# Side-chain variants of a minibinder against a fungal nucleotide hydrolase

The target is oxidized purine nucleoside triphosphate hydrolase from Agaricomycetes. The site is made mostly of loops, together with a helix and a few strand residues, and the binder is a helical protein of 65 residues.

Target sequence: MADVPPGVVHSEPLVETASGGADVKWTAYEKTKQYTNAFILQDGKILLGYKKRGIGEGLWNGFGGKVEPGETPAQAAVRELKEEAGIEAPLRECGTLFFHVPGLENAFDIRLFVANEYSGEIIETDEMRPRWFSTGDATADLEPIPYAKMWADDVYWIPHLLAGEKFAGRADFTADSNTMTKYWFGKEVEA

Starting binder: MSEAEREFQREADRLHQRMRALGPTDESRRLFELWRELGRIIRSGDPEALKRLMEEFDEHERKVQ

Structure prediction before any mutation:
């Protein structure tokens, strides 16, 4: 079993699937804040949103945000999906990520969720502009997942998401958040 | 990890960084397809597929630069 980076939360043993960046120590941190990130994965396509403002502005991502006092991460994920895309879905946890971004006091403890169906009408909001992307050849008319316009870590764990494998990882980002100074990703063994 | 697996990770990381450097100025469908392939290859750990992807990216990079 691999040595799991500090801050990564997991209930099952992990097998390393990717690592890289500079040969440096993981950055120390004092506090974390909890966030969610939710995806709809249906019929060979994945729903992403273009972030119009805030952290990650100009990038495509899943739907989510900060966990509020009195909420579980699952409750926050459902609320944020409704607020940002107008839909409801039977979300289930699929992974966790830990991010460190220089200059921010808090690291990010992100719980990730997925559903294979949803209800309601997908809408554009002030926060997000939703779009379907192809996950494989069966939906080749749609654009492929736009990794070049997403956070640098996504290419290392989204393939696990698409395969139905639970994953976890950590990324320490550069000051401009364009790349990662150090990263580690793994998947659960026989999850 | 075996030494072969470590070499795969180093090569994949190098390609990843090269592809990110191109991304801000290149919005072609071809580049997006190469990114999708990178994701598949990272998951599979297939070194021959990575080598082929590197060659395809080299060709694409020359065409857009």
């Amino acid at each position: 079993m691999a040595d799991v980076p500090p801050g990564v939360v997991h209930s099952e043993p992990l097998v390393e699937t990717a690592s890289g960046g500079a040969d440096v120590k993981w950055t120390a941190y004092e506090k974390t804040k909890q966030y969610t990130n939710a995806f709809i994965l249906q019929d060979g396509k994945i729903l992403l949103g273009y972030k119009k403002r805030g952290i990650g502005e100009g990038l495509w991502n899943g739907f989510g945000g900060k966990v509020e006092p009195g909420e579980t991460p699952a409750q926050a994920a459902v609320r944020e999906l409704k607020e940002e895309a107008g839909i409801e879905a039977p979300l289930r946890e699929c992974g966790t990520l830990f991010f460190h971004v220089p200059g921010l006091e808090n690291a990010f403890d992100i719980r990730l969720f997925v559903a294979n169906e949803y209800s309601g009408e997908i809408i554009e909001t002030d926060e997000m502009r939703p779009r379907w992307f192809s996950t494989g050849d069966a939906t080749a008319d749609l654009e492929p997942i736009p990794y070049a316009k997403m956070w640098a870590d996504d290419v290392y764990w989204i393939p696990h998401l698409l395969a139905g494998e639970k994953f976890a990882g950590r990324a320490d980002f550069t000051a401009d958040s364009n790349t990662m100074t150090k990263y580690w990703f793994g998947k659960e063994v026989e999850a | 990890m075996s030494e072969a697996e470590r070499e795969f990770q180093r090569e994949a990381d190098r390609l990843h960084q090269r592809m990110r450097a191109l991304g801000p100025t290149d919005e072609s469908r071809r580049l997006f397809e190469l990114w999708r392939e990178l994701g598949r290859i990272i998951r599979s750990g297939d070194p021959e597929a990575l080598k082929r992807l590197m060659e395809e990216f080299d060709e694409h990079e020359r065409k857009v630069q």

All structures and effects here are computed predictions without experimental confirmation.

At the start, binder helix 1 makes hydrogen bonds through Gln9, Asp13, His16 and Arg20, while helix 2 lies along the target from the loop around Pro144 to the helix around Pro159. Mutations are always in the binder. Each variant is built on and compared with the template, the best design so far.

## 1. Trp35Ala and Arg43Tyr

Together, Trp35Ala and Arg43Tyr in helix 2 are predicted to strengthen binding greatly. Ala35 still touches target Tyr147 but gives up Ala148 and Val155. Tyr43 trades a salt bridge with target Glu165 for a hydrogen bond and lies against Pro159 and His160, a surface that plausibly suits an aromatic ring. Both mutations enter the template, though this variant cannot separate their effects.

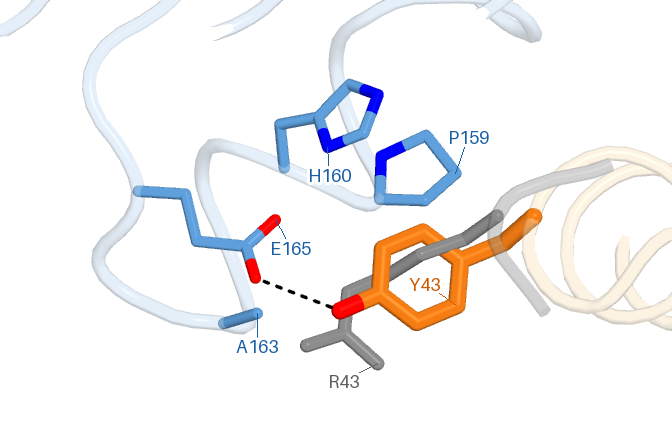
Arg43Tyr beside target Pro159, His160 and Glu165, with the old side chain gray, the new one orange and target residues blue. Each close-up shows one of several predicted models, with close polar atoms joined by dashes; the description keeps to bonds found in a majority of the models.

## 2. Arg20Gln and Tyr43Met

With Arg20Gln and Tyr43Met, predicted binding is much weaker. Gln20 still hydrogen bonds to target Met150 and Asn178 but leaves Ala152. Met43 touches target Tyr156 and Pro159, losing His160 and the bond to Glu165, for which it has no donor. Either change could be responsible.

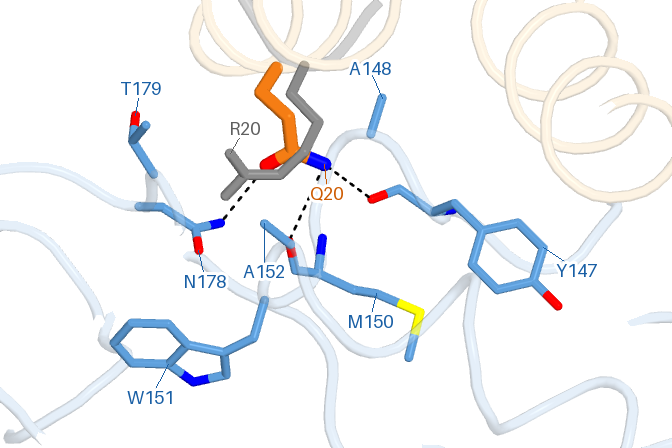
Arg20Gln near target Met150, Ala152 and Asn178.

## 3. Glu33Val and Ala35Val

The variant carrying Glu33Val and Ala35Val is predicted to bind far worse. In the template, Glu33 rests on target Pro144 and Ala35 on target Tyr147. The variant cannot be placed reliably, so contacts offer no explanation, although two beta-branched valines may unsettle helix 2.

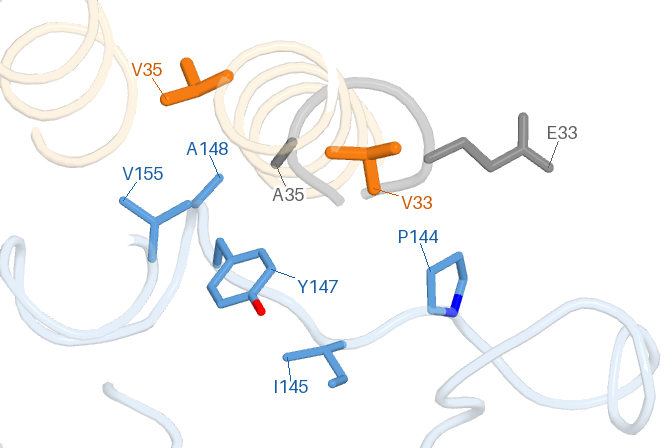
Glu33Val and Ala35Val laid onto the template's pose, near target Pro144 and Tyr147.

## 4. Asp13Val

Asp13Val alone is predicted to weaken binding sharply. Valine keeps the contact with target Tyr183 but cannot accept the hydrogen bond from target Tyr156. This suggests that packing is not enough at this helix 1 position.

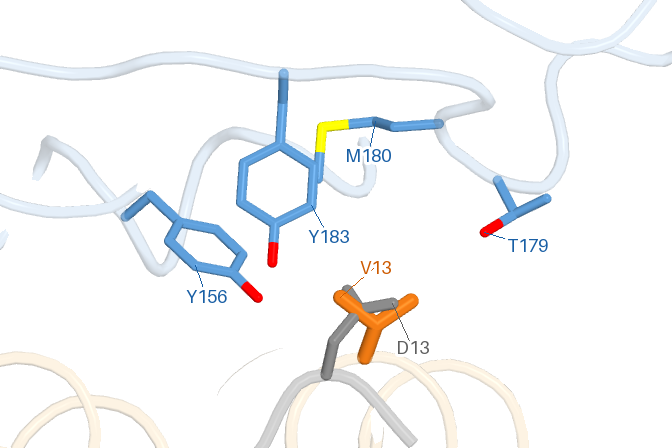
Asp13Val beside target Tyr156 and Tyr183.

## 5. Asp13Leu and Arg29Lys

Predicted binding is much weaker with Asp13Leu and Arg29Lys. Leu13 reaches target Met180 and Tyr183 but, like valine, lacks the bond to Tyr156. Lys29 only grazes target Ala140, whereas arginine bonds to the backbone of Ala140 and Leu142. Lost polar contacts on both helices may contribute.

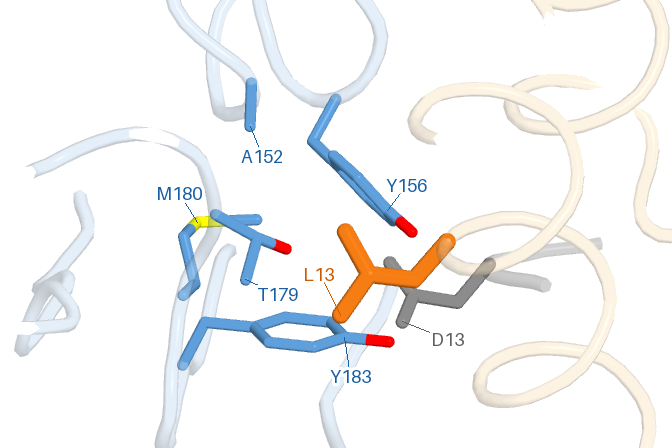
Asp13Leu among target Tyr156, Met180 and Tyr183.

## 6. Arg36Glu

The Arg36Glu variant is predicted to bind better and becomes the template. Glu36 drops a hydrogen bond to target Ser134, stays on Pro144 and adds Tyr147. Elsewhere, the backbone of binder Gly23 gains a bond to target Lys149. A shorter side chain may fit this loop more comfortably than arginine.

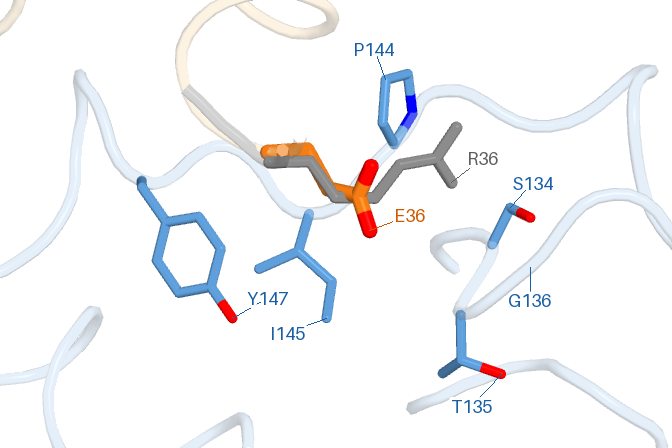
Arg36Glu with target Ser134, Pro144 and Tyr147.

## 7. Arg20Phe, Gly23Met and Leu31Met

Combining Arg20Phe, Gly23Met and Leu31Met is predicted to weaken binding greatly. In the template, Arg20 bonds to the target backbone at Met150 and Asn178, Gly23 bonds to target Lys149, and Leu31 touches target Ala148. Phenylalanine cannot supply arginine's hydrogen bonds, but the variant's placement is too uncertain to establish a cause.

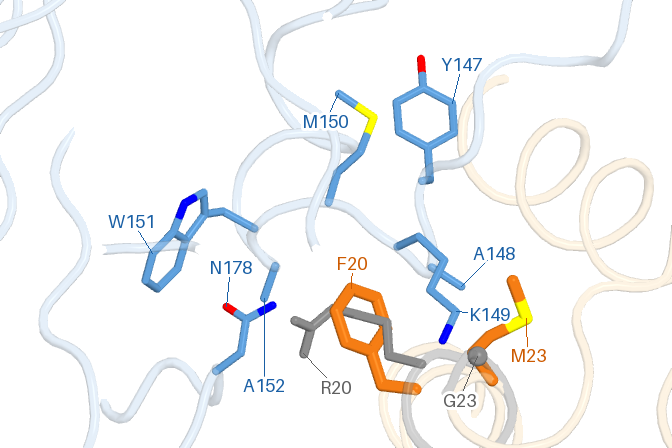
Arg20Phe and Gly23Met near target Lys149, Met150 and Asn178.

## 8. Tyr43Arg

Tyr43Arg restores the starting residue, and predicted binding is far weaker. Arginine holds only target Pro159, while tyrosine also covers His160 and Ala163 and bonds to Glu165. The starting salt bridge does not return. This isolated reversal supports Tyr43 as a major contributor to the gain in variant 1.

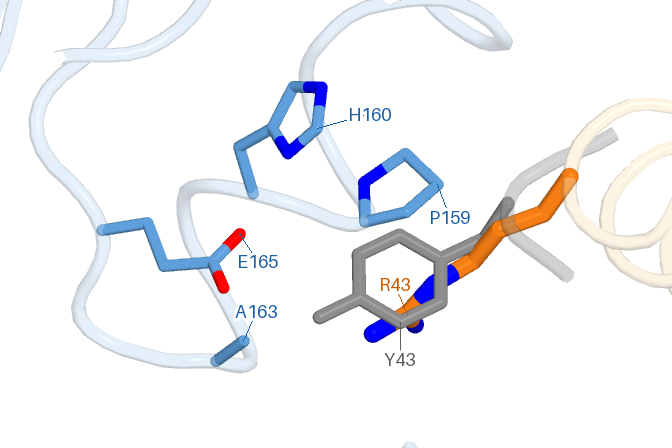
Tyr43Arg beside target Pro159, His160, Ala163 and Glu165.

## 9. Asp13Asn and Asp26Glu

With Asp13Asn and Asp26Glu, the design is predicted to bind much worse. The binder shifts, and Asn13 leaves target Tyr156 and Tyr183 to skim Ile145 and Tyr147. Loop residue 26 loses its faint contact with target Lys149. Asparagine is close to aspartate in size, so the charge at 13 may matter, though the second mutation clouds that inference.

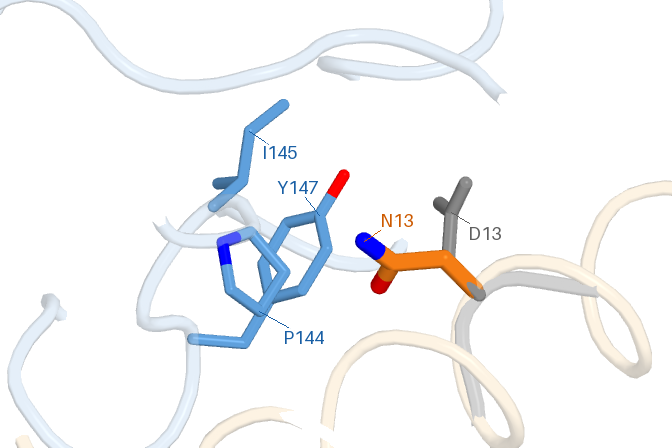
Asp13Asn near target Ile145 and Tyr147, with the old binder laid onto the new pose.

## 10. Gly23Ala, Glu33Ile and Lys63Glu

Gly23Ala, Glu33Ile and Lys63Glu are jointly predicted to strengthen binding, and all three join the template. At the end of helix 1, Ala23 replaces a backbone hydrogen bond with packing against target Ala148 and Lys149. Position 33 still only brushes target Pro144, and position 63 in helix 3 has no lasting contact.

Binder Arg29 gains a salt bridge with target Glu143, while binder Glu27 loses its bridge with target Lys149. Alanine's methyl group and helix preference offer a plausible explanation, but no mutation is tested alone.

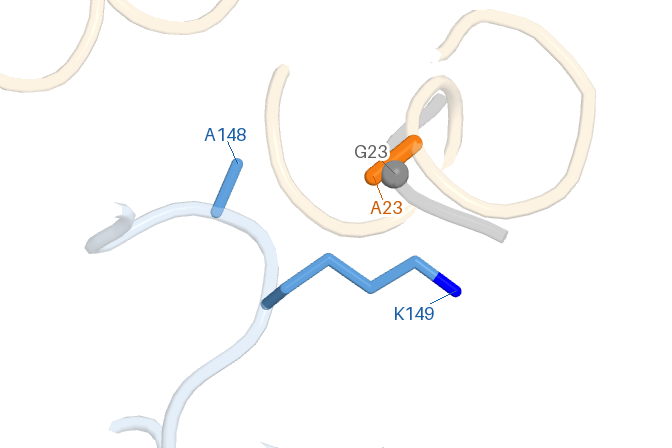
Gly23Ala beside target Ala148 and Lys149.

## 11. Glu36Gln

Glu36Gln leaves predicted binding about the same. Gln36 keeps target Pro144 and exchanges Tyr147 for backbone hydrogen bonds to Ser134 and Gly136. Negative charge therefore seems unnecessary, and the gain in variant 6 may owe more to removing arginine. The template retains Glu36.

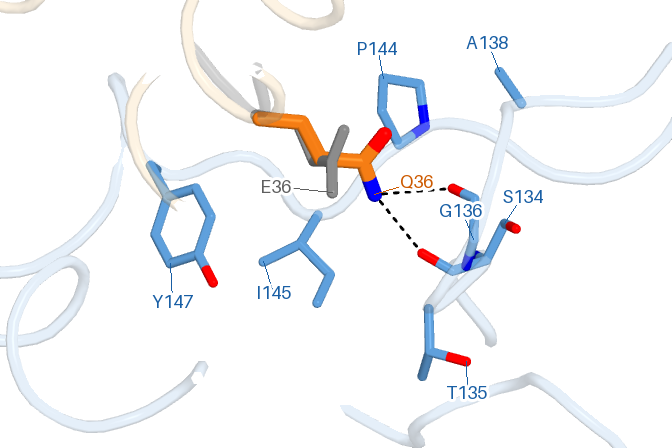
Glu36Gln with target Ser134, Gly136, Pro144 and Tyr147.

## 12. Ala23Lys, Arg29Val and Ile33Val

Predicted binding is weaker with Ala23Lys, Arg29Val and Ile33Val. Lys23 leaves target Ala148 and Lys149, perhaps because it is long and shares the latter's charge. Val29 cannot form the salt bridge to target Glu143, and position 33 stays marginal. The losses at 23 and 29 are both plausible causes.

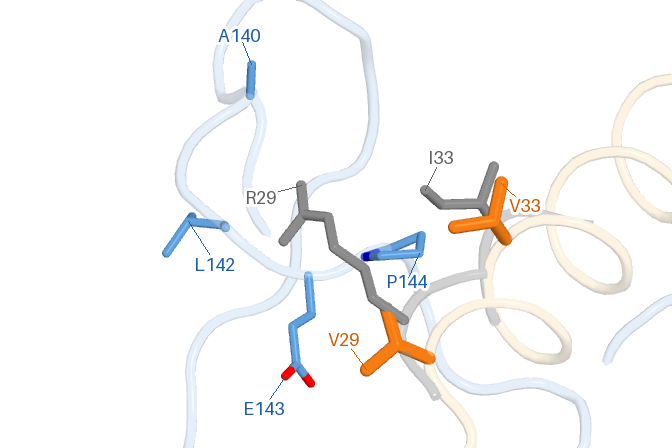
Arg29Val and Ile33Val near target Glu143 and Pro144.

## 13. Gln9Asp, Phe32Met and Ala35Leu

The variant with Gln9Asp, Phe32Met and Ala35Leu is predicted to bind worse. Asp9 gives up target Ala18 and puts a negative charge near target Glu16, where repulsion is plausible. Met32 moves from target Ala148 and Lys149 toward Glu143 and Pro144. Leu35 sits more closely against target Tyr147 and Ala148, but binder Asp13 loses its bond to target Tyr156.

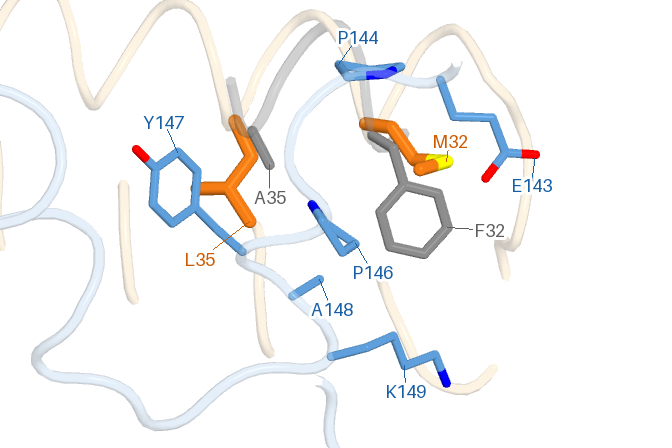
Phe32Met and Ala35Leu with target Pro144, Pro146, Tyr147 and Ala148.

## 14. Phe32Val

With Phe32Val, predicted binding is essentially unchanged. Valine keeps target Pro146 and picks up Pro144 in place of Ala148 and Lys149, while binder Gln9 gains backbone bonds to target Thr17 and Ser19. A smaller nonpolar group appears sufficient here, possibly helped by those bonds. Phe32 stays in the template.

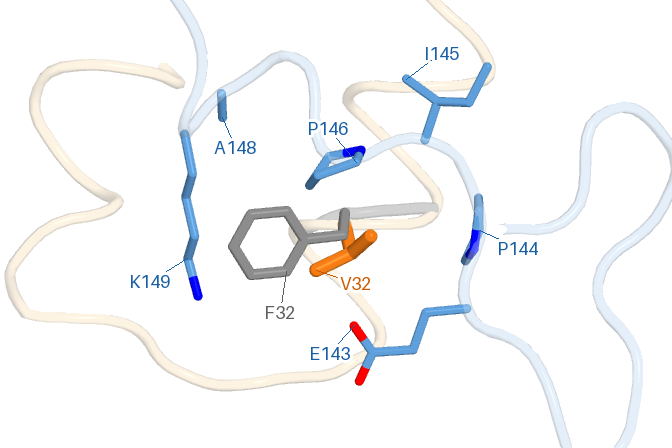
Phe32Val beside target Pro144, Pro146, Ala148 and Lys149.

## 15. Ala12Val, Gln17Ser and Ala35Ser

Ala12Val, Gln17Ser and Ala35Ser together are predicted to weaken binding. Val12 gains contact with target Tyr156, Ser35 bonds to the target backbone at Tyr147 and Ala148, and Ser17 no longer reaches target Thr179. The contacts do not readily explain the result, although all three replacements are poorer helix formers.

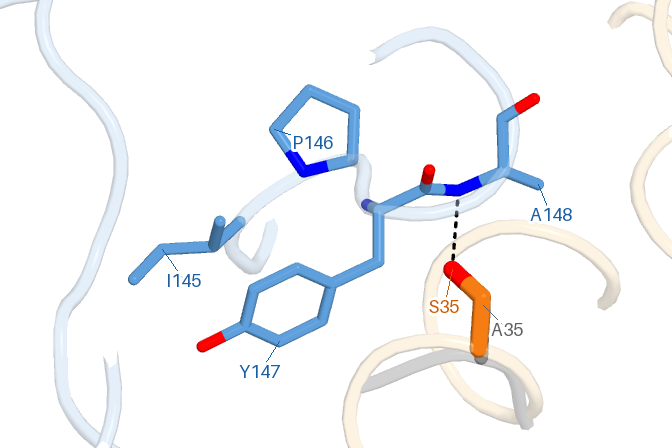
Ala35Ser next to target Tyr147 and Ala148.

## 16. Pro24Ser, Ile33Glu and Tyr43Gln

With Pro24Ser, Ile33Glu and Tyr43Gln, predicted binding is weaker. Positions 24 and 33 have little target contact before or after. Gln43 retains target Pro159 but loses His160, Ala163 and Glu165. Given variant 8, removing the tyrosine is the likeliest cause.

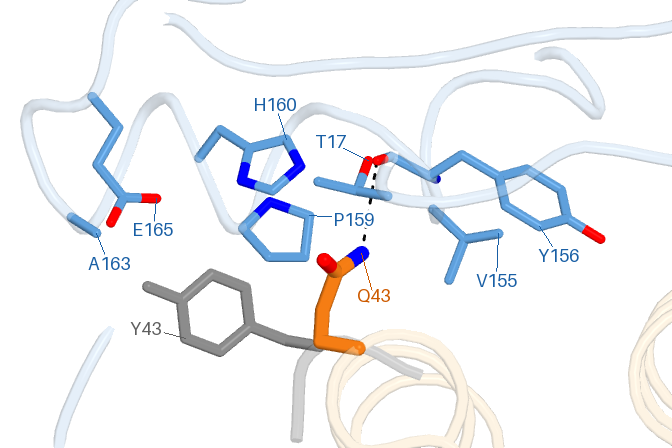
Tyr43Gln near target Pro159, His160, Ala163 and Glu165.

## The best design

Variant 10 is the best overall and is predicted to bind far better than the start. It carries Gly23Ala, Glu33Ile, Trp35Ala, Arg36Glu, Arg43Tyr and Lys63Glu, and its modelled interface is confident.

Final binder: MSEAEREFQREADRLHQRMRALAPTDESRRLFILAEELGRIIYSGDPEALKRLMEEFDEHEREVQ

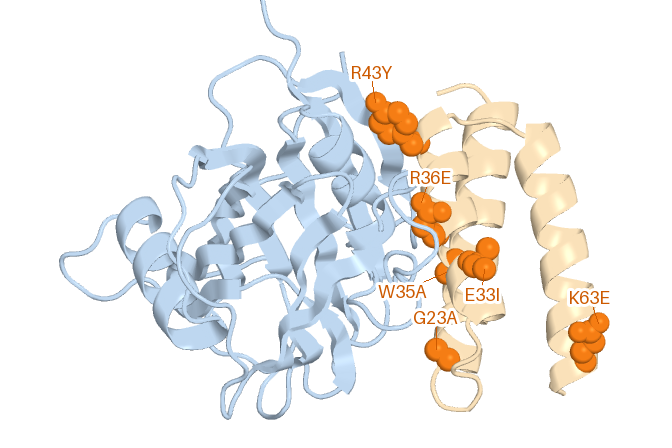
The whole final complex, with the target pale blue, the binder pale orange and side chains that differ from the start as orange spheres.

## What this target wants from a binder

The predictions most clearly favor tyrosine at binder position 43, covering target Pro159 and His160 and bonding to Glu165, and aspartate at 13, bonding to target Tyr156 beside Tyr183. At 36, against target Pro144, they favor glutamate or glutamine over arginine. At 32, phenylalanine and valine serve about equally against target Pro146.

Combined mutations give more tentative support to arginine at 20 for bonds to the target backbone, arginine at 29 beside target Glu143, and alanine at 23 and 35 near the target's Tyr147 to Lys149 stretch.

The predictions argue against uncharged residues at 13, flexible replacements for the ring at 43 and, less certainly, an acid at 9 near target Glu16. They favor preserving the Asp13 and Tyr43 interactions first, since added contacts elsewhere do not reliably strengthen predicted binding.